# Antibody Fv design against a NERD domain-containing protein

Target, a NERD domain-containing protein from Polyangiaceae: MKRTIDVERIRFSFGESWTVVEKWDDSPPYRKGIHGLDGTKAVDIVGVRGGDLYLIEVKDFRGHAIETKKRQPKELPLAIGCKVRDTVAGLVGANRQGRESWVETCAQLLLNAKRRVHVIAWIEDPDLRAPEPLGKRLMWQNTRAKELRQRLAWLTPRVHVASRLEPAVLADVDAENLPGVGGGPG

Starting Fv: VH: QVQLVQSGSEVKKPGASVKVSCKASGYNIDDHPVSWVRQAPGQGLEWMGWINFHIGSAKYGNNLQGRVTVTTDTSTATAYMEVRSLTSDDTAVYYCARFALSRDSLGIDVWGQGTLVTVSS VL: DVVMTQSPLSLPVTLGQPASISCRSSQSLQDSDGDTYLNWFQQRPGQSPRRLIYKLSNRDSGVPDRFSGSGSGTTFTLKISRVEAEDVGIYYCMQDLQLPYTFGQGTKVEIK

Folding the sequences together gives this model.
Amino acid sequence: MKRTIDVERIRFSFGESWTVVEKWDDSPPYRKGIHGLDGTKAVDIVGVRGGDLYLIEVKDFRGHAIETKKRQPKELPLAIGCKVRDTVAGLVGANRQGRESWVETCAQLLLNAKRRVHVIAWIEDPDLRAPEPLGKRLMWQNTRAKELRQRLAWLTPRVHVASRLEPAVLADVDAENLPGVGGGPG
Amino acid sequence: QVQLVQSGSEVKKPGASVKVSCKASGYNIDDHPVSWVRQAPGQGLEWMGWINFHIGSAKYGNNLQGRVTVTTDTSTATAYMEVRSLTSDDTAVYYCARFALSRDSLGIDVWGQGTLVTVSS
Amino acid sequence: DVVMTQSPLSLPVTLGQPASISCRSSQSLQDSDGDTYLNWFQQRPGQSPRRLIYKLSNRDSGVPDRFSGSGSGTTFTLKISRVEAEDVGIYYCMQDLQLPYTFGQGTKVEIK
């Protein structure tokens, strides 16, 4: 059974290989847990596939070309790093409260050094265009991934950037633009 | 030191399969795909495909009418290329090569030592 | 598929003299930013290929400055300003603008 999560203007559809799929920043373990501390942050999606934990942040910069360039070089990696830090803390804290079995699964994967943790930044950016050569598109994503990895070395080396044009780092997930009428504050 | 070390030479009969391994070291293997290139005796180079070490899509060039599959095992930093239903025309040296995804080194930049696959009856 | 055509296929050279290898593509190798996706490789006898030049004219690390790449659009040249004995081998051009990536037929460089 496929699970769907809408973030920004994108619909994510997770295939059957995913055993956990949660909109973390909307979930009760987050909202009734660490969110009570002012300024706490969260990634958008928490998932489990193949015994690996995935922390997924979605950023949609389309329509903000000038602002997008100003926000990418130094501030985006820090912002995502803070969201990951607070998500790790939130999952461990919620597990201590015994709220949900999927929280326990995620927390145990965080605590087991033999299991992998992945951080995925899903970025839609006007500088990433379909006409560009595949190597150039992948280099764009790799460059951003390296910047993020520097901020996340305390947790995992498995930090990647994906987009609808080059989604393959995130297996068994379909991402598509939402239909023309957006549901968000848009 | 970036290195790609391949499995040893193989002799196969027509109709068999071969699986060549390529172990990567000295860099973050998730950052750069591995390409596969073959070279028949006395002939030129033919790009066959590539794959990312994490769970990424494979891309194929000449996959020999669906007879070629590339895969990875991220836990061992090893890429594989399998060629099924071998014929004598598949006799070649098979290379793995890193496709660098960096501003100052985009493209195939480091090659494995090659694996000779000989197909004879 | 982009067809890559090299000439000559065999190039006897004299030590200390210049040499040129030509490569032609069946279509432009330029992207929208003007970068040209043409590469040159050297394969010495019994060895794996080694990259010399990427993106038209950029020498790879450790490649002697006697090697240079140039060209435009669909016509490309690798030059060796002064041939040395170690330059014997087969040279390949390759495009990585679009899949499938393709090589020229190779040019065998031999000392006269």

Nothing was tested at the bench; all structures and binding effects are a model's predictions.

## The target loop and H160

In this model, A to T at position H:58 with L to Y at position L:97 appeared to leave the binder better at binding the target. (H: and L: mark the heavy and light chains, each numbered sequentially; unprefixed residues are the target's.) L:L97 had only grazed P133, whereas the tyrosine rested against it and hydrogen-bonded to the backbone of P131. Neither residue at H:58 made steady contact, so the tyrosine was the likelier contributor, though it was not tried alone. Both mutations were carried forward.

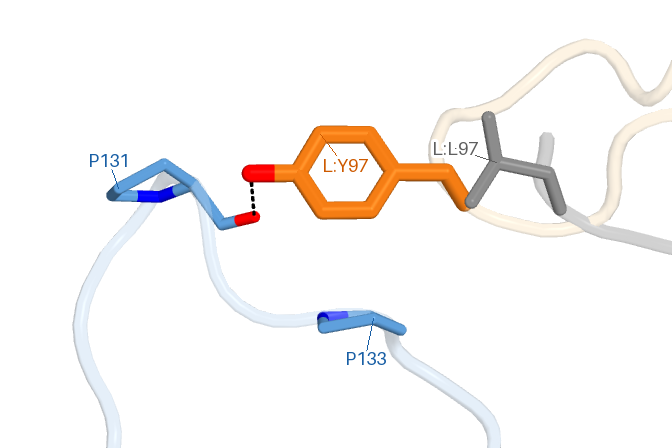
L to Y at position L:97 beside target P131 and P133, with the old side chain gray, the new one orange and target residues blue. In every panel, a dashed line is a polar contact in that particular model; only those that persist from model to model count as bonds in the text.

Swapping in H to N at position H:54 and Y to L at position L:97 gave a mutant predicted to bind much like the best design so far, which was retained. The histidine had packed and hydrogen-bonded with H160; asparagine only brushed H160 and N142. Leucine kept the contact with P133 but could not bond to P131. Either the lost hydrogen bonds were worth little, or a new salt bridge from L:D35 to K136 compensated.

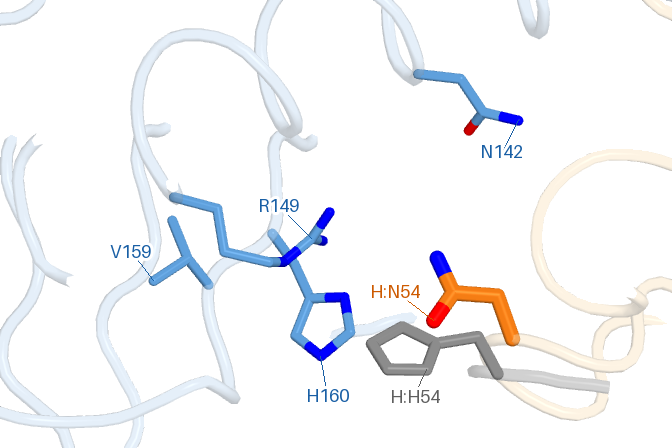
H to N at position H:54, with target N142, R149, V159 and H160.

## The target helix and the adjoining loop

Engineered into the best design so far, L to Y at position H:101, L to F at position H:106 and Y to F at position L:101 greatly loosened predicted binding. H:L101 had lain across G135, L138 and M139. Tyrosine kept M139 and hydrogen-bonded to N142, but left G135 and L138, suggesting that leucine fitted this nonpolar stretch better. H:F106 still met G135, while L:F101 lost the tyrosine's faint contact with L134 and G135. The mutant was dropped.

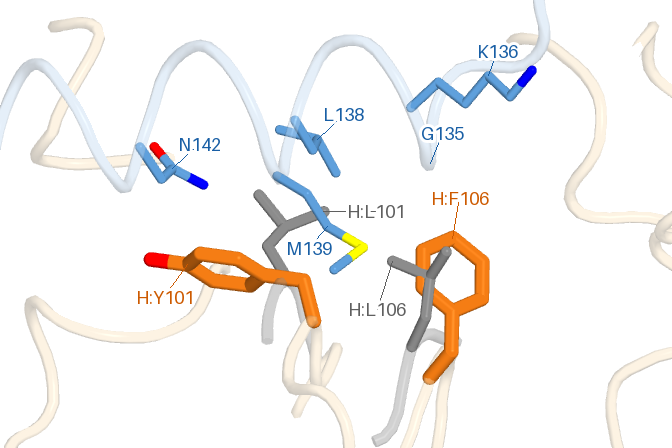
L to Y at position H:101 and L to F at position H:106, with target G135, K136, L138, M139 and N142.

S to G at position H:57, L to F at position H:106 and D to N at position L:31 appeared to leave modelled binding no better or worse, and were not kept. Glycine gave up the serine's hydrogen bond to E166, and H:F106 stayed on G135. L:D31 had formed a salt bridge with K136 while sitting close to the like-charged E132. Asparagine, neutral and similar in size, shed both the attraction and the repulsion while remaining on P133, so the two changes may have cancelled.

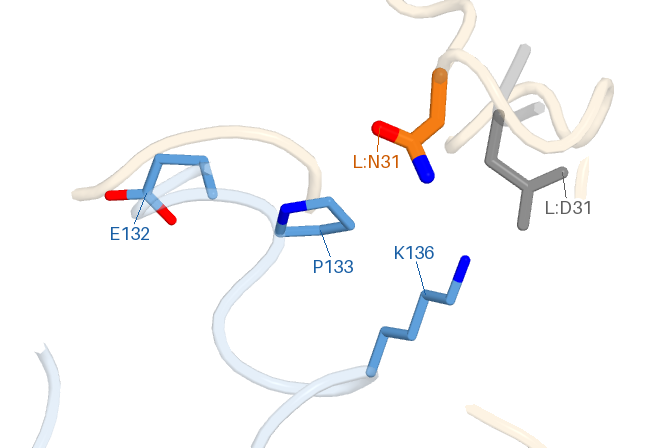
D to N at position L:31, with target E132, P133 and K136.

With S to W at position H:102, D to E at position L:31 and Y to Q at position L:97, the binder ended up far weaker in the prediction and was discarded. The original residues had lightly touched M139, paired with K136 and engaged P131 and P133, respectively. The model could not place the mutant reliably, so no new contacts were available to explain the loss.

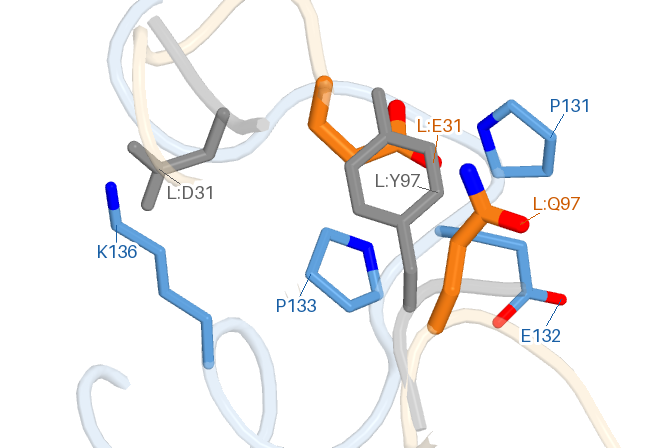
D to E at position L:31 and Y to Q at position L:97, with target P131, E132, P133 and K136.

Introducing Y to R at position L:37 and Y to L at position L:101 loosened predicted binding, and neither was kept. L:Y37 had packed against P133, a favorable pairing of an aromatic face with a proline ring. Arginine found no steady partner, and L:L101 only skimmed L134. The binder also shifted on the target, with H:H54 leaving H160 and H:I55 leaving V169.

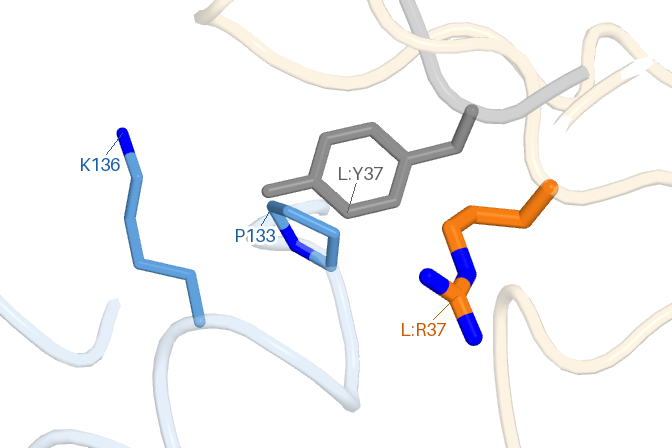
Y to R at position L:37, with target P133 and K136.

In this model, D to E at position L:31, Y to H at position L:37 and Y to I at position L:97 left the binder much worse at binding the target. Glutamate preserved the K136 salt bridge, along with the unfavorable closeness to E132. Histidine and isoleucine, however, scarcely reached P133, where both tyrosines had packed. Uncovering the proline was a plausible cause, and the mutant was set aside.

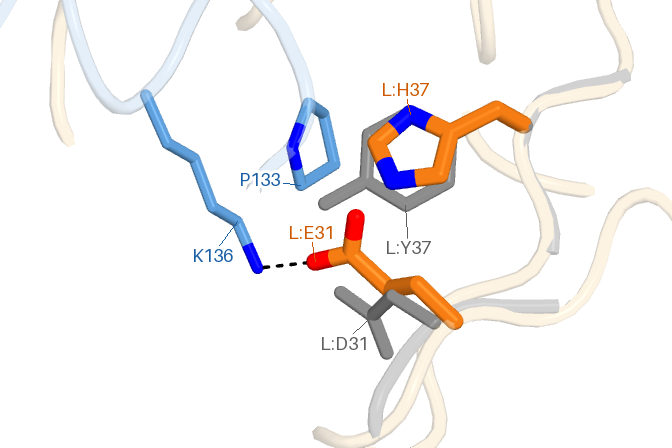
D to E at position L:31 and Y to H at position L:37, with target P133 and K136 and the old binder laid onto the new pose.

Swapping in D to K at position L:31 and Y to V at position L:101 produced a weaker predicted binder, which was not taken forward. Lysine lay against E132 and P133, but made no salt bridge to replace the aspartate's with K136. Valine lost the tyrosine's light touch on the helix, and the binder moved, again breaking the contacts of H:H54 with H160.

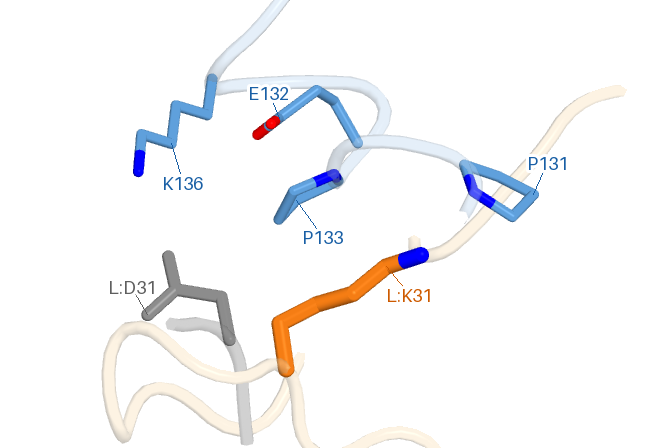
D to K at position L:31, with target P131, E132, P133 and K136.

Built into the best design so far, R to S at position H:103, L to P at position H:106 and Y to D at position L:37 sharply loosened predicted binding and were dropped. The replaced residues had grazed M139, covered G135 and packed on P133, respectively. No dependable bound structure emerged. Proline may have distorted the heavy-chain loop, and aspartate offered no ring for P133, but both explanations remained conjecture.

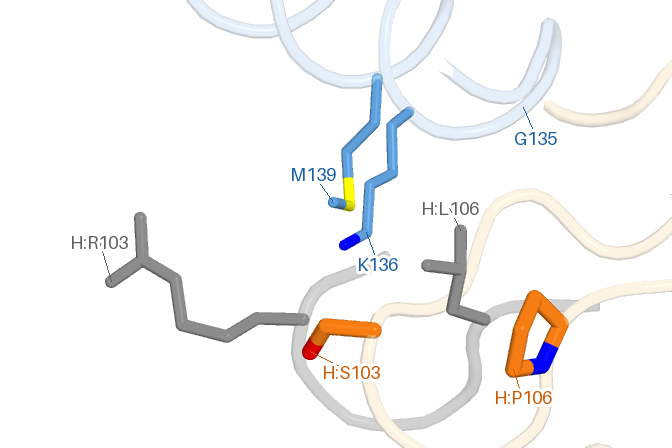
L to P at position H:106 and R to S at position H:103, with target G135, K136 and M139.

D to H at position L:31 with Y to G at position L:101 appeared to leave the binder worse at binding in the model, so the best design so far stood. Histidine stayed on P133 without the K136 salt bridge, and glycine made no steady contact. The binder shifted, as it had with leucine and valine at L:101. This suggested that L:Y101, despite hardly touching the target, helped hold the binding loops in position.

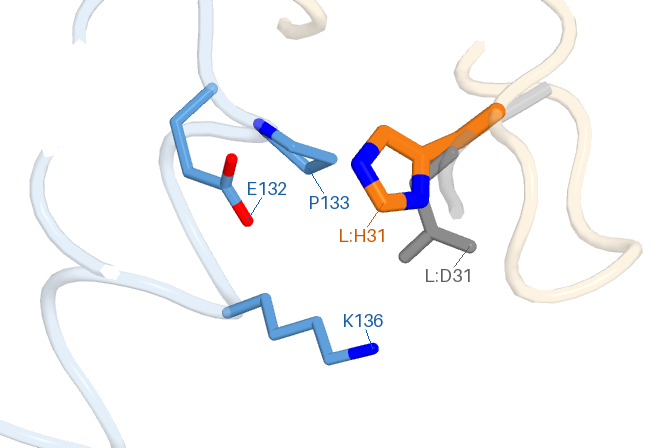
D to H at position L:31, with target E132, P133 and K136.

## The heavy chain from G135 to V169

With D to I at position H:30, P to L at position H:33 and I to T at position H:55, the binder ended up stronger in the prediction. The first two positions had lacked steady contacts; now isoleucine packed on R149 and leucine on L138. Threonine held V169 but let go of H160, and H:D31 regained a salt bridge with R149. The added nonpolar packing probably helped, although no mutation was isolated. All three were carried forward.

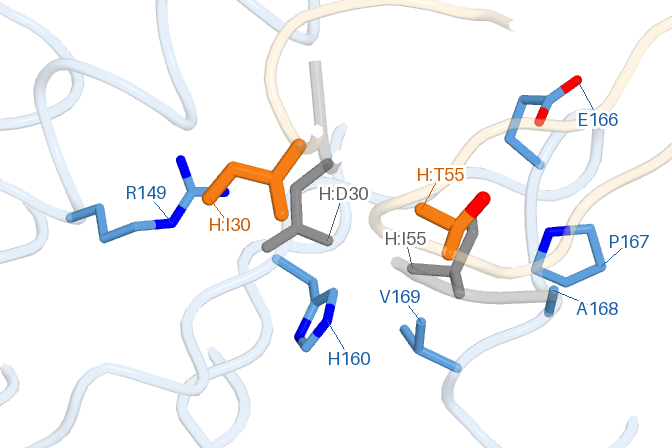
I to T at position H:55 and D to I at position H:30, with target R149, H160, E166, P167, A168 and V169.

Added to the new best design, L to F at position H:106 and Y to L at position L:97 loosened predicted binding and were not kept. Phenylalanine stayed on G135 but traded M139 for K136, and H:F99 came off G135. L:L97 kept P133 without the bond to P131. Each mutation had appeared earlier in a mutant with little predicted change, so the cost may have depended on their pairing or on the altered heavy chain.

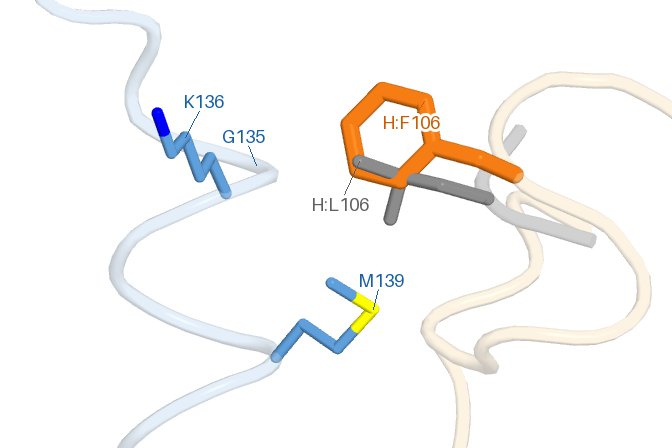
L to F at position H:106, with target G135, K136 and M139.

In this model, H to A at position H:54 with S to E at position H:102 appeared to leave the binder better at binding the target, and both were carried forward. The histidine had by then been hydrogen-bonding to R149, H160 and the V159 backbone; alanine merely brushed H160. Glutamate kept the serine's slight contact with M139 and edged toward K146, perhaps adding some charge attraction. L:Y97 also lost its bond to P131, so the contacts did not readily explain the gain.

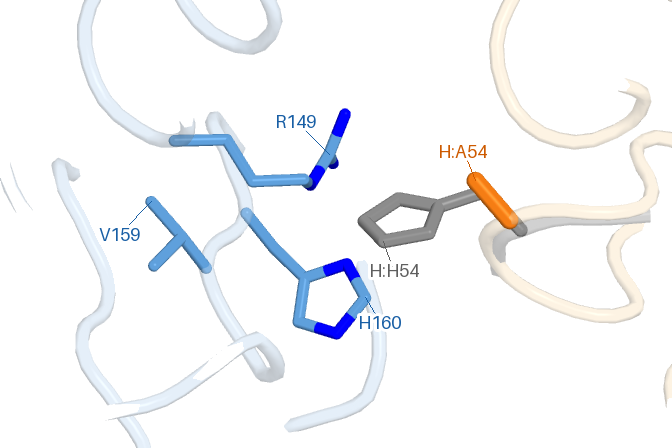
H to A at position H:54, with target R149, V159 and H160.

## The charges around K136 and K146

Swapping in E to Y at position H:102, D to Q at position L:31 and D to K at position L:33 gave a weaker predicted binder, which was dropped. Both aspartates had formed salt bridges with K136. Glutamine hydrogen-bonded to E132 and K136 instead, while lysine made no steady contact. H:Y102 still grazed M139 but no longer K146. Removing negative charge near the target's lysines was a likely cause.

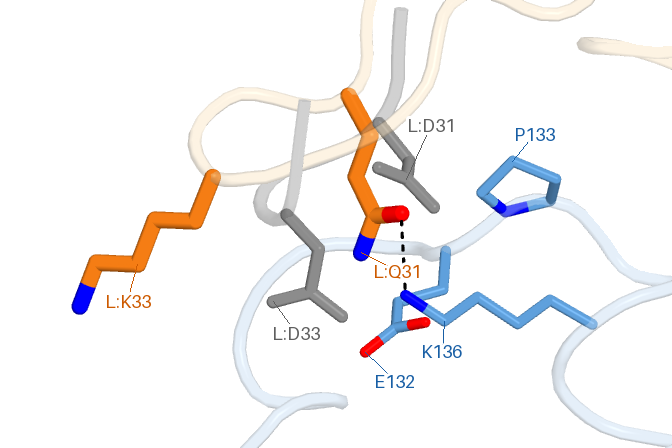
D to Q at position L:31 and D to K at position L:33, with target E132, P133 and K136.

## What the target wants from a binder

The best design overall carried H:I30, H:L33, H:A54, H:T55, H:T58, H:E102 and L:Y97. It was predicted to bind far better than the starting Fv, with moderate confidence in the modelled interface.

Final sequence: VH: QVQLVQSGSEVKKPGASVKVSCKASGYNIIDHLVSWVRQAPGQGLEWMGWINFATGSTKYGNNLQGRVTVTTDTSTATAYMEVRSLTSDDTAVYYCARFALERDSLGIDVWGQGTLVTVSS VL: DVVMTQSPLSLPVTLGQPASISCRSSQSLQDSDGDTYLNWFQQRPGQSPRRLIYKLSNRDSGVPDRFSGSGSGTTFTLKISRVEAEDVGIYYCMQDYQLPYTFGQGTKVEIK

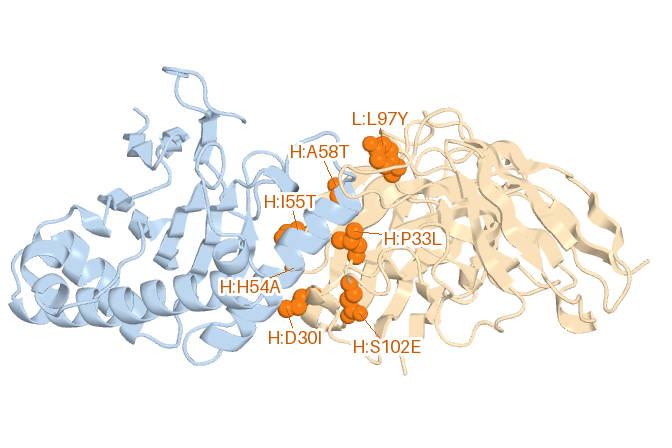
The final complex, with the target pale blue, the binder pale orange and side chains that differ from the start as orange spheres.

Every mutant combined mutations, so preferences at single positions are inferences. The predictions favored nonpolar cover for the helix face of L134, G135, L138 and M139, supplied by H:L33, H:W50, H:F99, H:L101, H:L106 and L:L99. At P133 they favored tyrosines at L:37 and L:97, with packing apparently more important than the bond to P131.

The basic residues were best met by acids: L:D31 and L:D33 at K136, and H:D31 at K146 and R149, with H:I30 packed on the arginine and H:E102 near K146. L:31 also bordered E132, and asparagine was its only replacement in a mutant that held predicted binding level. Hydrogen bonds from H:54 to H160 appeared dispensable, and alanine there suited the best design.

The predictions argued against replacing L:Y37 or L:Y101, putting larger residues at L:31 or H:101, and placing lysine near K136. Phenylalanine at H:106 never featured in a predicted gain.